Design review of a minibinder against a Bacillales PH domain-containing protein

The target was a PH domain-containing protein from Bacillales.

Target sequence: MRVIAEQPYVKVERYIALTGKHYIEDDRTLYLCTDRILSKYHEFPLEIVWDVSYRRVGPRGGLLYLHTKKGVNVYTVKESPEQFIEAFRNVK

Starting binder sequence: DEDRRLYEQFMALHETDEEFDEVKRLLQRKYGRRLGRIGINVEDIQDAGELAAVLFLLPERDIKAFIAEAARRKRARQ

Folding the sequences together gives this model.
Amino acid sequence: MRVIAEQPYVKVERYIALTGKHYIEDDRTLYLCTDRILSKYHEFPLEIVWDVSYRRVGPRGGLLYLHTKKGVNVYTVKESPEQFIEAFRNVK
Amino acid sequence: DEDRRLYEQFMALHETDEEFDEVKRLLQRKYGRRLGRIGINVEDIQDAGELAAVLFLLPERDIKAFIAEAARRKRARQ
């Protein structure tokens, strides 16, 4: 399996401990391969990924959307995903 | 840029856990069914960035209306 492109994203997880509510910011990566997009917990065959779109809301990052047969998956990215999106379009 | 301004306004409305939970509940009430049709369960969202990403799937008119309503509710609480 060859990785064609990578897109870093962040996930903020909240949990409750004895000392109150806490946050963990988890750095994760989307990988574009020849036949799928992979993340830590999910796999998306390219045949079910209809589009990847992006909305800039920060100086360098924004909101990335995977539009799939099963619904829309959302990601917060700190760097522009334009190269990842271009790579996706070239593989489709 | 308009998306940046709206995003910053929205993020400022839920800086505390209580504010986040209230904004999430409001989003679920007003748009939960519509978002559910595209596979989004608002109740499962734990991340402020994800909540914003979900809001920004709506048409701009709805984004602005929601932010205005959330702001009104925050002011009424103070």

All binding outcomes here are predictions drawn from computed models of the target and binder together, and neither structures nor outcomes were measured.

The first candidate carried A53→L and F56→L, both in the binder's third helix, and was predicted to diminish binding sharply. In the starting design, A53 lay against the target's L63, Y65 and V74, with a backbone hydrogen bond to Y65. Binder F56 covered the target's R55, V57 and L63 and made its own backbone hydrogen bond to R55. The mutated binder could not be placed reliably, so there were no new contacts to compare. Leucine may have been too bulky for the close approach at position 53, but this candidate could not separate the two mutations. The starting design remained the running best.

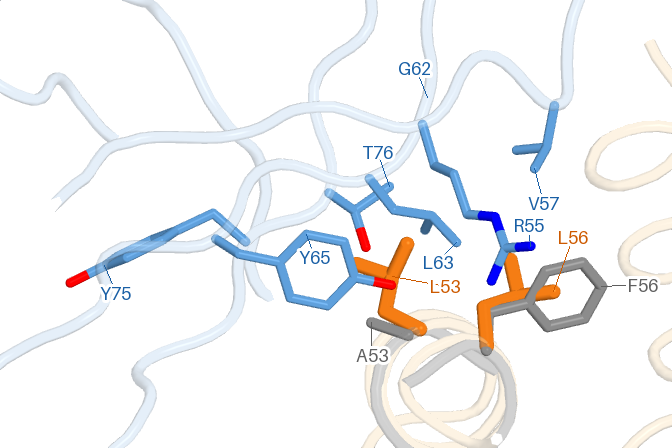
A53→L and F56→L laid onto the earlier design's pose near target R55, V57, L63 and Y65, with old side chains in gray, new ones in orange and target residues in blue. Each close-up shows one of several predicted models, with close polar atoms joined by dashes; only those that persist from model to model count as bonds in the text.

The next candidate, A53→G, was favored by the calculation. Glycine gave up alanine's side-chain contacts with the target's L63, Y65 and V74 but kept the backbone hydrogen bond to Y65. Elsewhere, binder D47 came into contact with target K11, while binder D3 and V54 eased away from target R55 and V74, respectively. Removing a methyl group usually costs both buried surface and helix stability, so the gain suggested that space was tight here and that the helix seated better without it. A53→G was carried forward into the new running best.

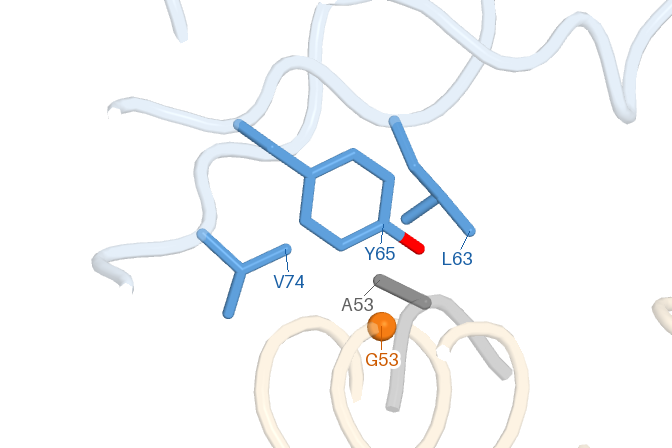
A53→G beside target L63, Y65 and V74.

Combining D21→E in the second helix with I40→M in the loop after it left predicted binding about the same. Neither the running best's aspartate nor the new glutamate at position 21 held a lasting contact with the target. Binder I40 had only grazed target V72, whereas the longer, more flexible methionine settled against it. At the same time, binder L57 lost its contact with V72, so one hydrophobic contact may simply have replaced another. Neither mutation was kept.

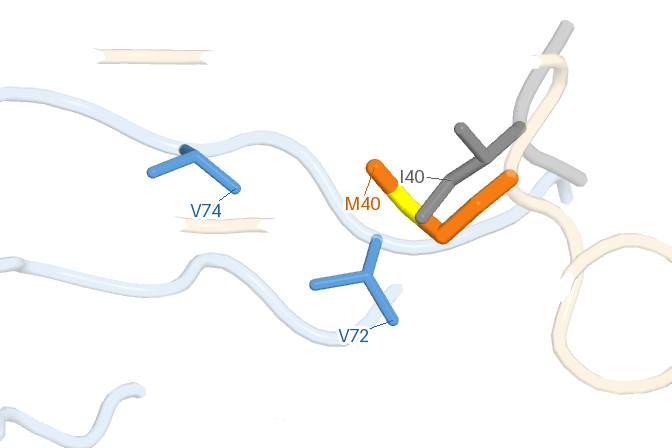
I40→M near target V72 and V74.

G53→V, in the third helix, was strongly disfavored by the calculation. Where glycine had allowed a backbone hydrogen bond to target Y65, the valine candidate yielded no dependable model of the complex. Valine branches right next to the backbone and probably could not fit against the target strands bearing L63, Y65 and V74. That reading agreed with glycine's advantage over alanine and with the poor showing of the earlier candidate containing leucine there. G53 stayed.

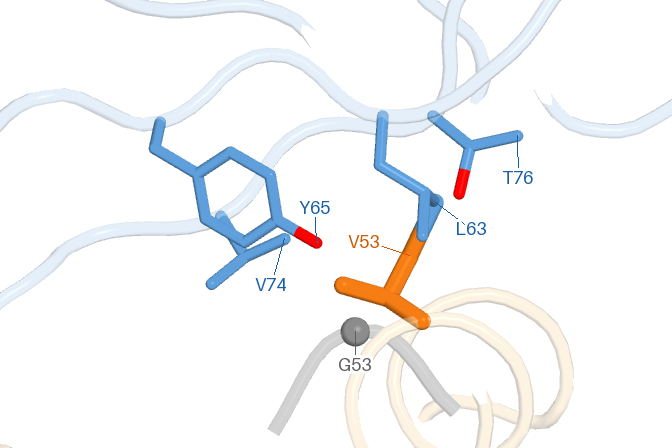
G53→V facing target L63, Y65, V74 and T76.

F20→D, in the second helix, was predicted to diminish binding. The phenylalanine had rested against target R14, and the aspartate formed a salt bridge with that arginine instead. Binder H14 also gained hydrogen bonds to target R14, but binder D17 lost its salt bridge to it. The new acid therefore took over a charge pairing that already existed, at the price of the aromatic contact. An aromatic ring can lie along an arginine's flat guanidinium group and aliphatic stem, which was plausibly worth more than a relocated salt bridge. F20 was retained.

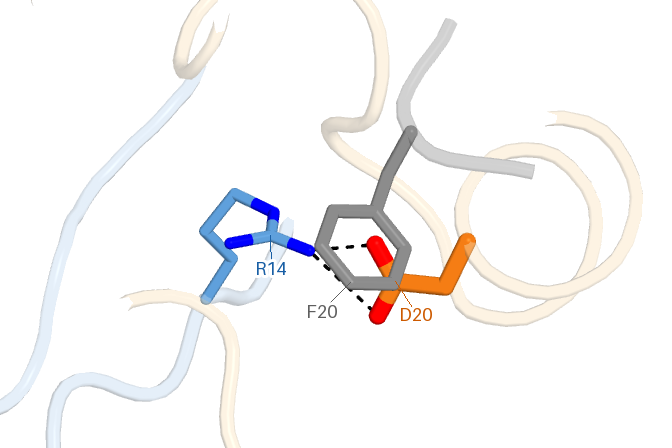
F20→D next to target R14.

The calculation heavily disfavored the pairing of R4→E, in the first helix, with D47→M, in the loop before the third helix. Binder R4 had lain across the target's V57 and P59, and the glutamate touched V57 and G58 instead. Binder D47 had contacted target K11 and V12 and accepted a hydrogen bond from the V12 backbone. Methionine reached K11 and E13 but could not reproduce that bond, and binder L57 also slipped off target V72. The missing hydrogen bond was a reasonable suspect, although a charge reversal at position 4 could have contributed too. Both mutations were dropped.

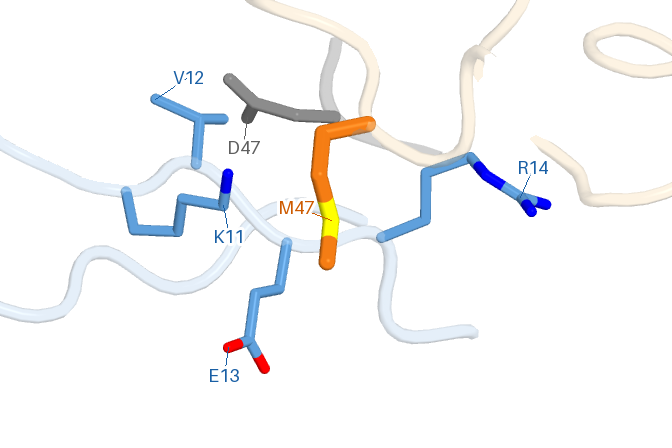
D47→M among target K11, V12, E13 and R14.

With I38→L at the end of the second helix and L57→Y in the third, the next candidate was predicted to diminish binding. Binder I38 had been only marginally in touch with target G71 and V72, while L38 made a hydrogen bond to V72, backbone to backbone. The tyrosine at position 57 kept leucine's contacts with target Y65 and V72 and also reached H67, forming a hydrogen bond with it. These added contacts did not explain the loss, and neither mutation could be singled out. The running best was unchanged.

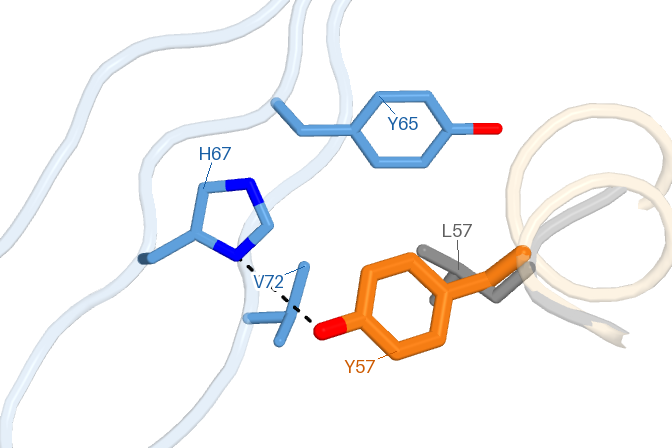
L57→Y near target Y65, H67 and V72.

L57→V, at the same third-helix position, was predicted to diminish binding greatly. Leucine had spanned target Y65 and V72, but the shorter valine reached only Y65. The V72 contact was unlikely to be the whole story, since it had also disappeared at no apparent cost in the candidate with I40→M. Valine is less comfortable in a helix and presents a different shape to the Y65 ring, so leucine probably offered the better overall fit. L57 was kept.

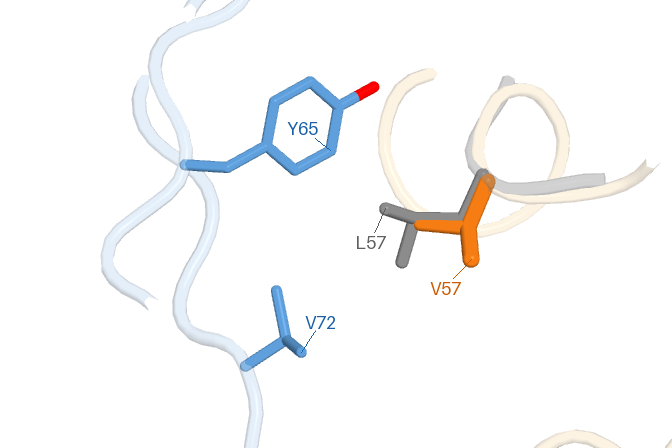
L57→V beside target Y65 and V72.

The loop mutation D47→Q was strongly disfavored. Glutamine still touched target K11, but it lost both the contact with V12 and the hydrogen bond to the V12 backbone. It also removed a negative charge from beside the lysine. The methionine tried earlier had lost the same interactions, and here no second mutation clouded the result. A short carboxylate appeared to suit this spot because it could meet the strand's backbone while staying close to K11. D47 remained in place.

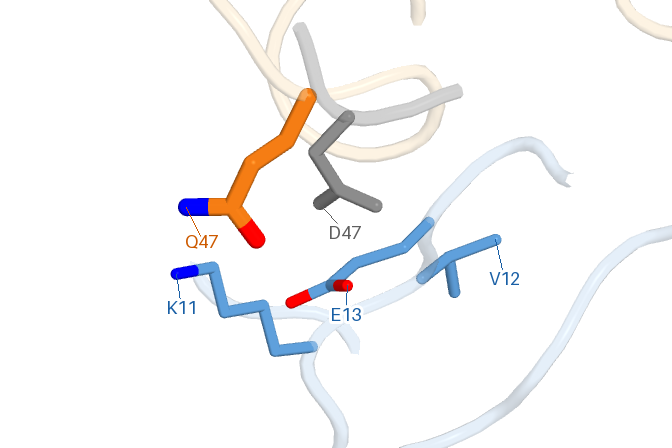
D47→Q alongside target K11, V12 and E13.

A large drop in predicted binding followed Y7→L in the first helix. Leucine contacted target V57, as tyrosine had, but the surroundings shifted. Binder R4 and F56 both lost touch with V57, and binder L57 left target V72. New contacts from binder D1 and R4 to target G58 did not compensate. The aromatic ring may have organized the cluster of binder side chains around V57, making it more important than its direct contact implied. The tyrosine was retained.

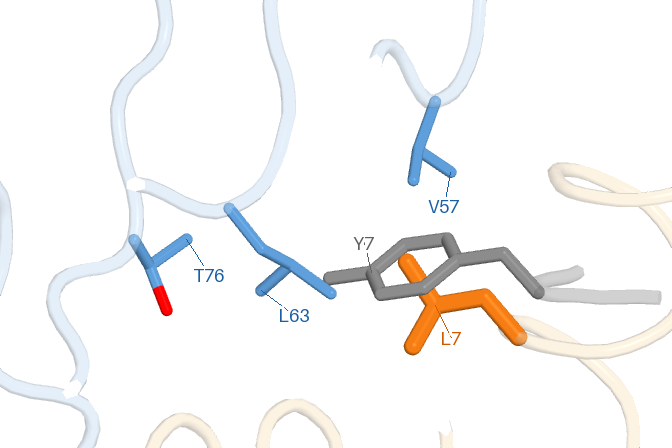
Y7→L near target V57, L63 and T76.

Another candidate combined G39→E in the loop after the second helix, F56→K in the third helix and I63→E in the fourth, and the calculation disfavored it by a wide margin. Beforehand, binder G39 had skimmed target K70 and G71, binder I63 had skimmed R55, and binder F56 had covered R55, V57 and L63. No trustworthy placement emerged for the mutated binder. A lysine on that largely hydrophobic patch, next to a positively charged arginine, seemed the likeliest problem, but none of these mutations was tested alone. All were discarded.

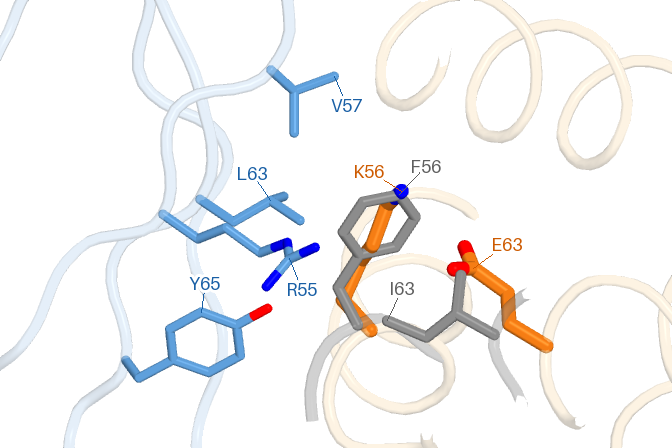
F56→K and I63→E in the region of target R55, V57, L63 and Y65.

G39→N, in the loop after the second helix, made no appreciable difference to the prediction. Glycine had brushed target K70 and G71, and asparagine brushed those residues and K69 without forming a firm interaction. This edge of the interface seemed to have room for a small polar side chain but little use for one. The running best kept G39.

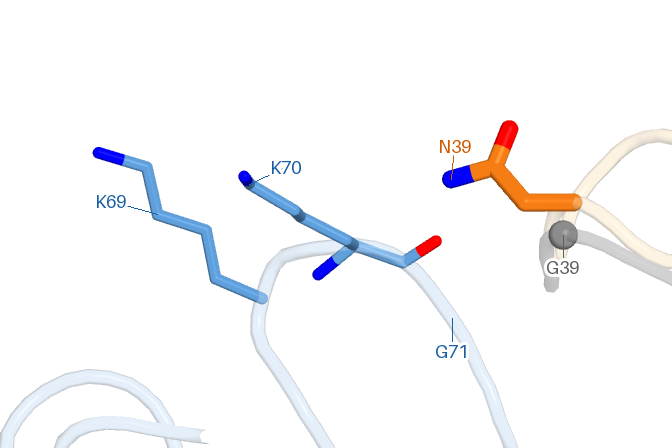
G39→N near target K69, K70 and G71.

The calculation neither favored nor disfavored D17→E in the second helix. The aspartate had contacted target R14 and K21, with a salt bridge and a backbone hydrogen bond to R14. The longer glutamate made only glancing contact with R14 and I16, while binder Q46 picked up a backbone hydrogen bond to R14. That replacement, along with the preserved negative charge, may have offset the loss. It also suggested that the D17 salt bridge was not indispensable. The mutation was not carried forward.

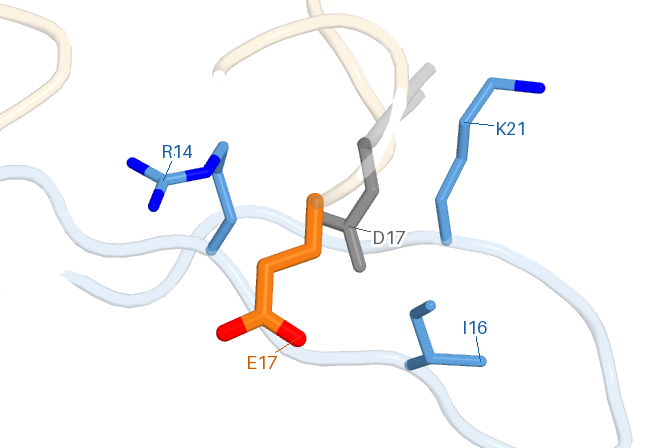
D17→E near target R14, I16 and K21.

H14→V, in the loop between the first and second helices, left predicted binding essentially unchanged. The histidine had made a backbone hydrogen bond to target Y23, and valine had no persistent contact with the target. Neither the histidine ring nor that bond appeared to contribute much in this design. The running best stayed as it was.

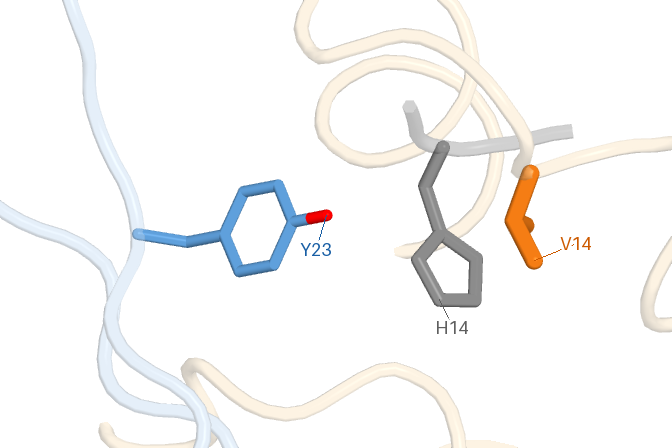
H14→V beside target Y23.

F56→W, in the third helix, was predicted to diminish binding substantially. Tryptophan preserved the backbone hydrogen bond to target R55 and the contacts with R55 and L63, but it no longer touched V57. Binder R4 lost V57 as well, and binder L57 lost target V72. The larger ring system probably did not fit the available space and displaced its neighbors, a pattern resembling the disturbance after Y7→L. F56 was kept.

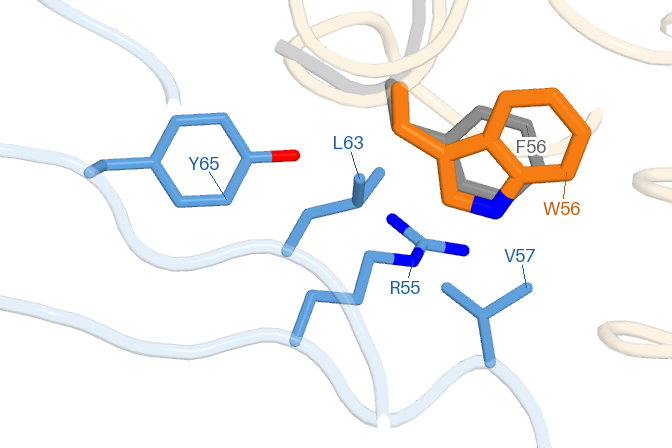
F56→W against the target surface formed by R55, V57, L63 and Y65.

Together, D1→S at the N-terminus, I40→V in the loop after the second helix and I63→R in the fourth helix were predicted to boost binding. Binder D1 had made faint contact with target R56, and serine made no consistent contact. Valine at position 40 grazed target V72 much as isoleucine had. Binder I63 had sat at the fringe of target R55, and arginine placed a like charge close to it, which would ordinarily be unfavorable. Binder F56 also lost its backbone hydrogen bond to R55. Nothing in these contacts accounted for the improvement, and no single mutation could be credited. All three entered the new running best.

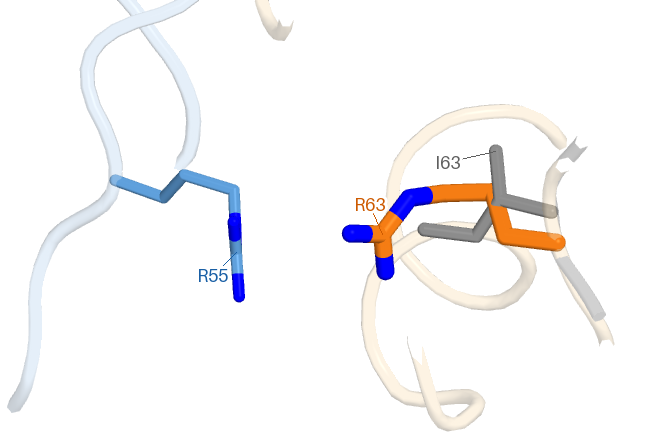
I63→R near target R55.

H14→A, in the loop after the first helix, and E22→L, in the second helix, were together strongly favored by the calculation. In the running best, binder H14 had only lightly touched target R14 and Y23, whereas alanine made a backbone hydrogen bond to Y23. Position 22 had no sustained target contact with either side chain. The wider change was in the neighboring binder residues: E15 came to lie against target Y23, T16 met target K21, and E19 formed a salt bridge with K21. A small side chain at position 14 might have let the loop settle closer, in a way that the branched valine had not. Leucine at position 22 might instead have stabilized the helix or its position within the binder. The two effects were not separated, and both mutations were carried forward.

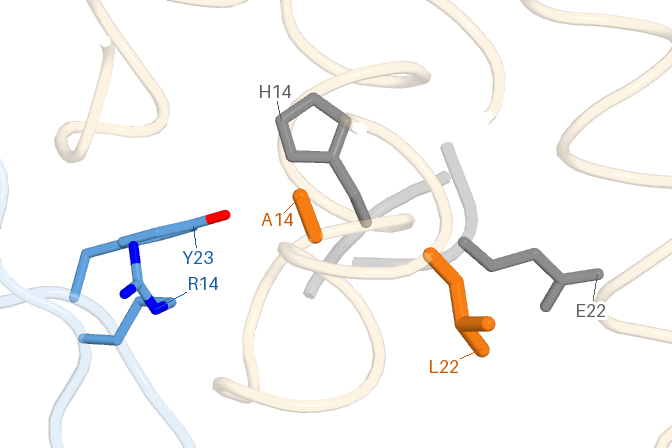
H14→A and E22→L, shown with target R14 and Y23.

I38→A, at the end of the second helix, was predicted to have little effect on binding. Isoleucine and alanine each made only slight contact with target V72. Since most of the side chain could go without a penalty, it appeared to do little at the interface. I38 was left in the running best.

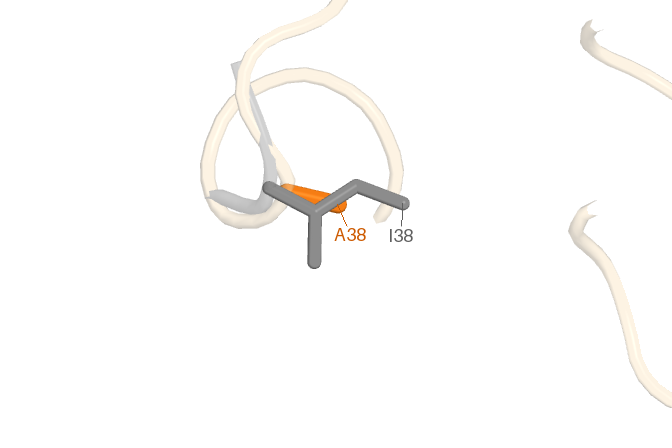
I38→A, with no target residue close enough to be drawn.

F56→L, in the third helix, came out about level with the running best in the calculation. Phenylalanine had contacted target R55, V57 and L63, while leucine touched only R55 and restored the backbone hydrogen bond to it. Binder Y7 gained contact with target L63 and binder D3 with R55, although binder R4 lost target P59. Neighbors thus seemed able to make up for a smaller hydrophobic residue, as they had not for the larger tryptophan. This pointed to A53→L as the likelier cause of the first candidate's large loss, though the surrounding sequence had changed since then. The mutation was not adopted.

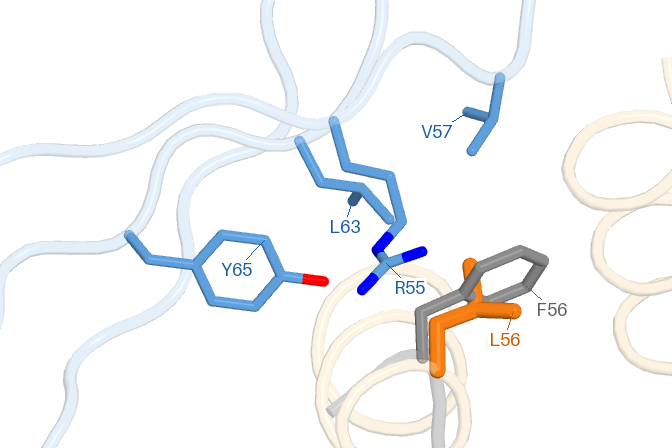
F56→L near target R55, V57, L63 and Y65.

The best design overall carried D1→S, H14→A, E22→L, I40→V, A53→G and I63→R. It was predicted to bind far better than the starting design, and its interface was modeled with confidence.

Final binder sequence: SEDRRLYEQFMALAETDEEFDLVKRLLQRKYGRRLGRIGVNVEDIQDAGELAGVLFLLPERDRKAFIAEAARRKRARQ

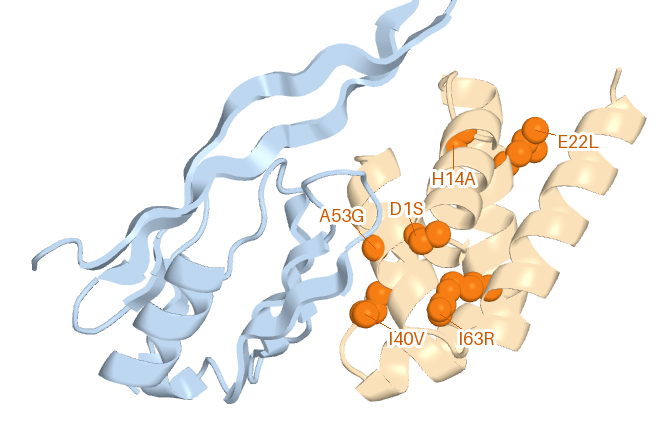
The whole final complex, with the target in pale blue, the binder in pale orange and the side chains that differ from the start as orange spheres.

Taken together, the predictions favored a binder whose third helix lay close against the target's L63, Y65 and V74. Glycine served best at binder position 53, where the backbone bonded to target Y65, and leucine at position 57 was preferred for covering that tyrosine. Around target R55, V57 and L63, the calculation favored keeping aromatic Y7 and a moderately sized hydrophobic residue, phenylalanine or leucine, at position 56. Binder D3 and R4 flanked this patch, pairing with target R55 and lying across V57 and P59, respectively.

On the polar side, the predictions favored aspartate at binder position 47, which bonded to the target's V12 backbone and, with binder E50, paired with K11. Target R14 was better served by the ring of binder F20, with D17 supplying the acid, than by a second aspartate. The best design also laid binder residues 11 and 14 to 16 along target Y23 and K21, with E19 pairing with the lysine, an arrangement that filled out when A14 and L22 were introduced together. The changes to avoid, according to the calculation, were added bulk at position 53, tryptophan and probably lysine at 56, valine at 57, loss of the ring at 7 or 20, and a longer neutral side chain at 47. Alanine at 38 and asparagine at 39 were tolerated, but extra contacts around target V72 brought no predicted gain.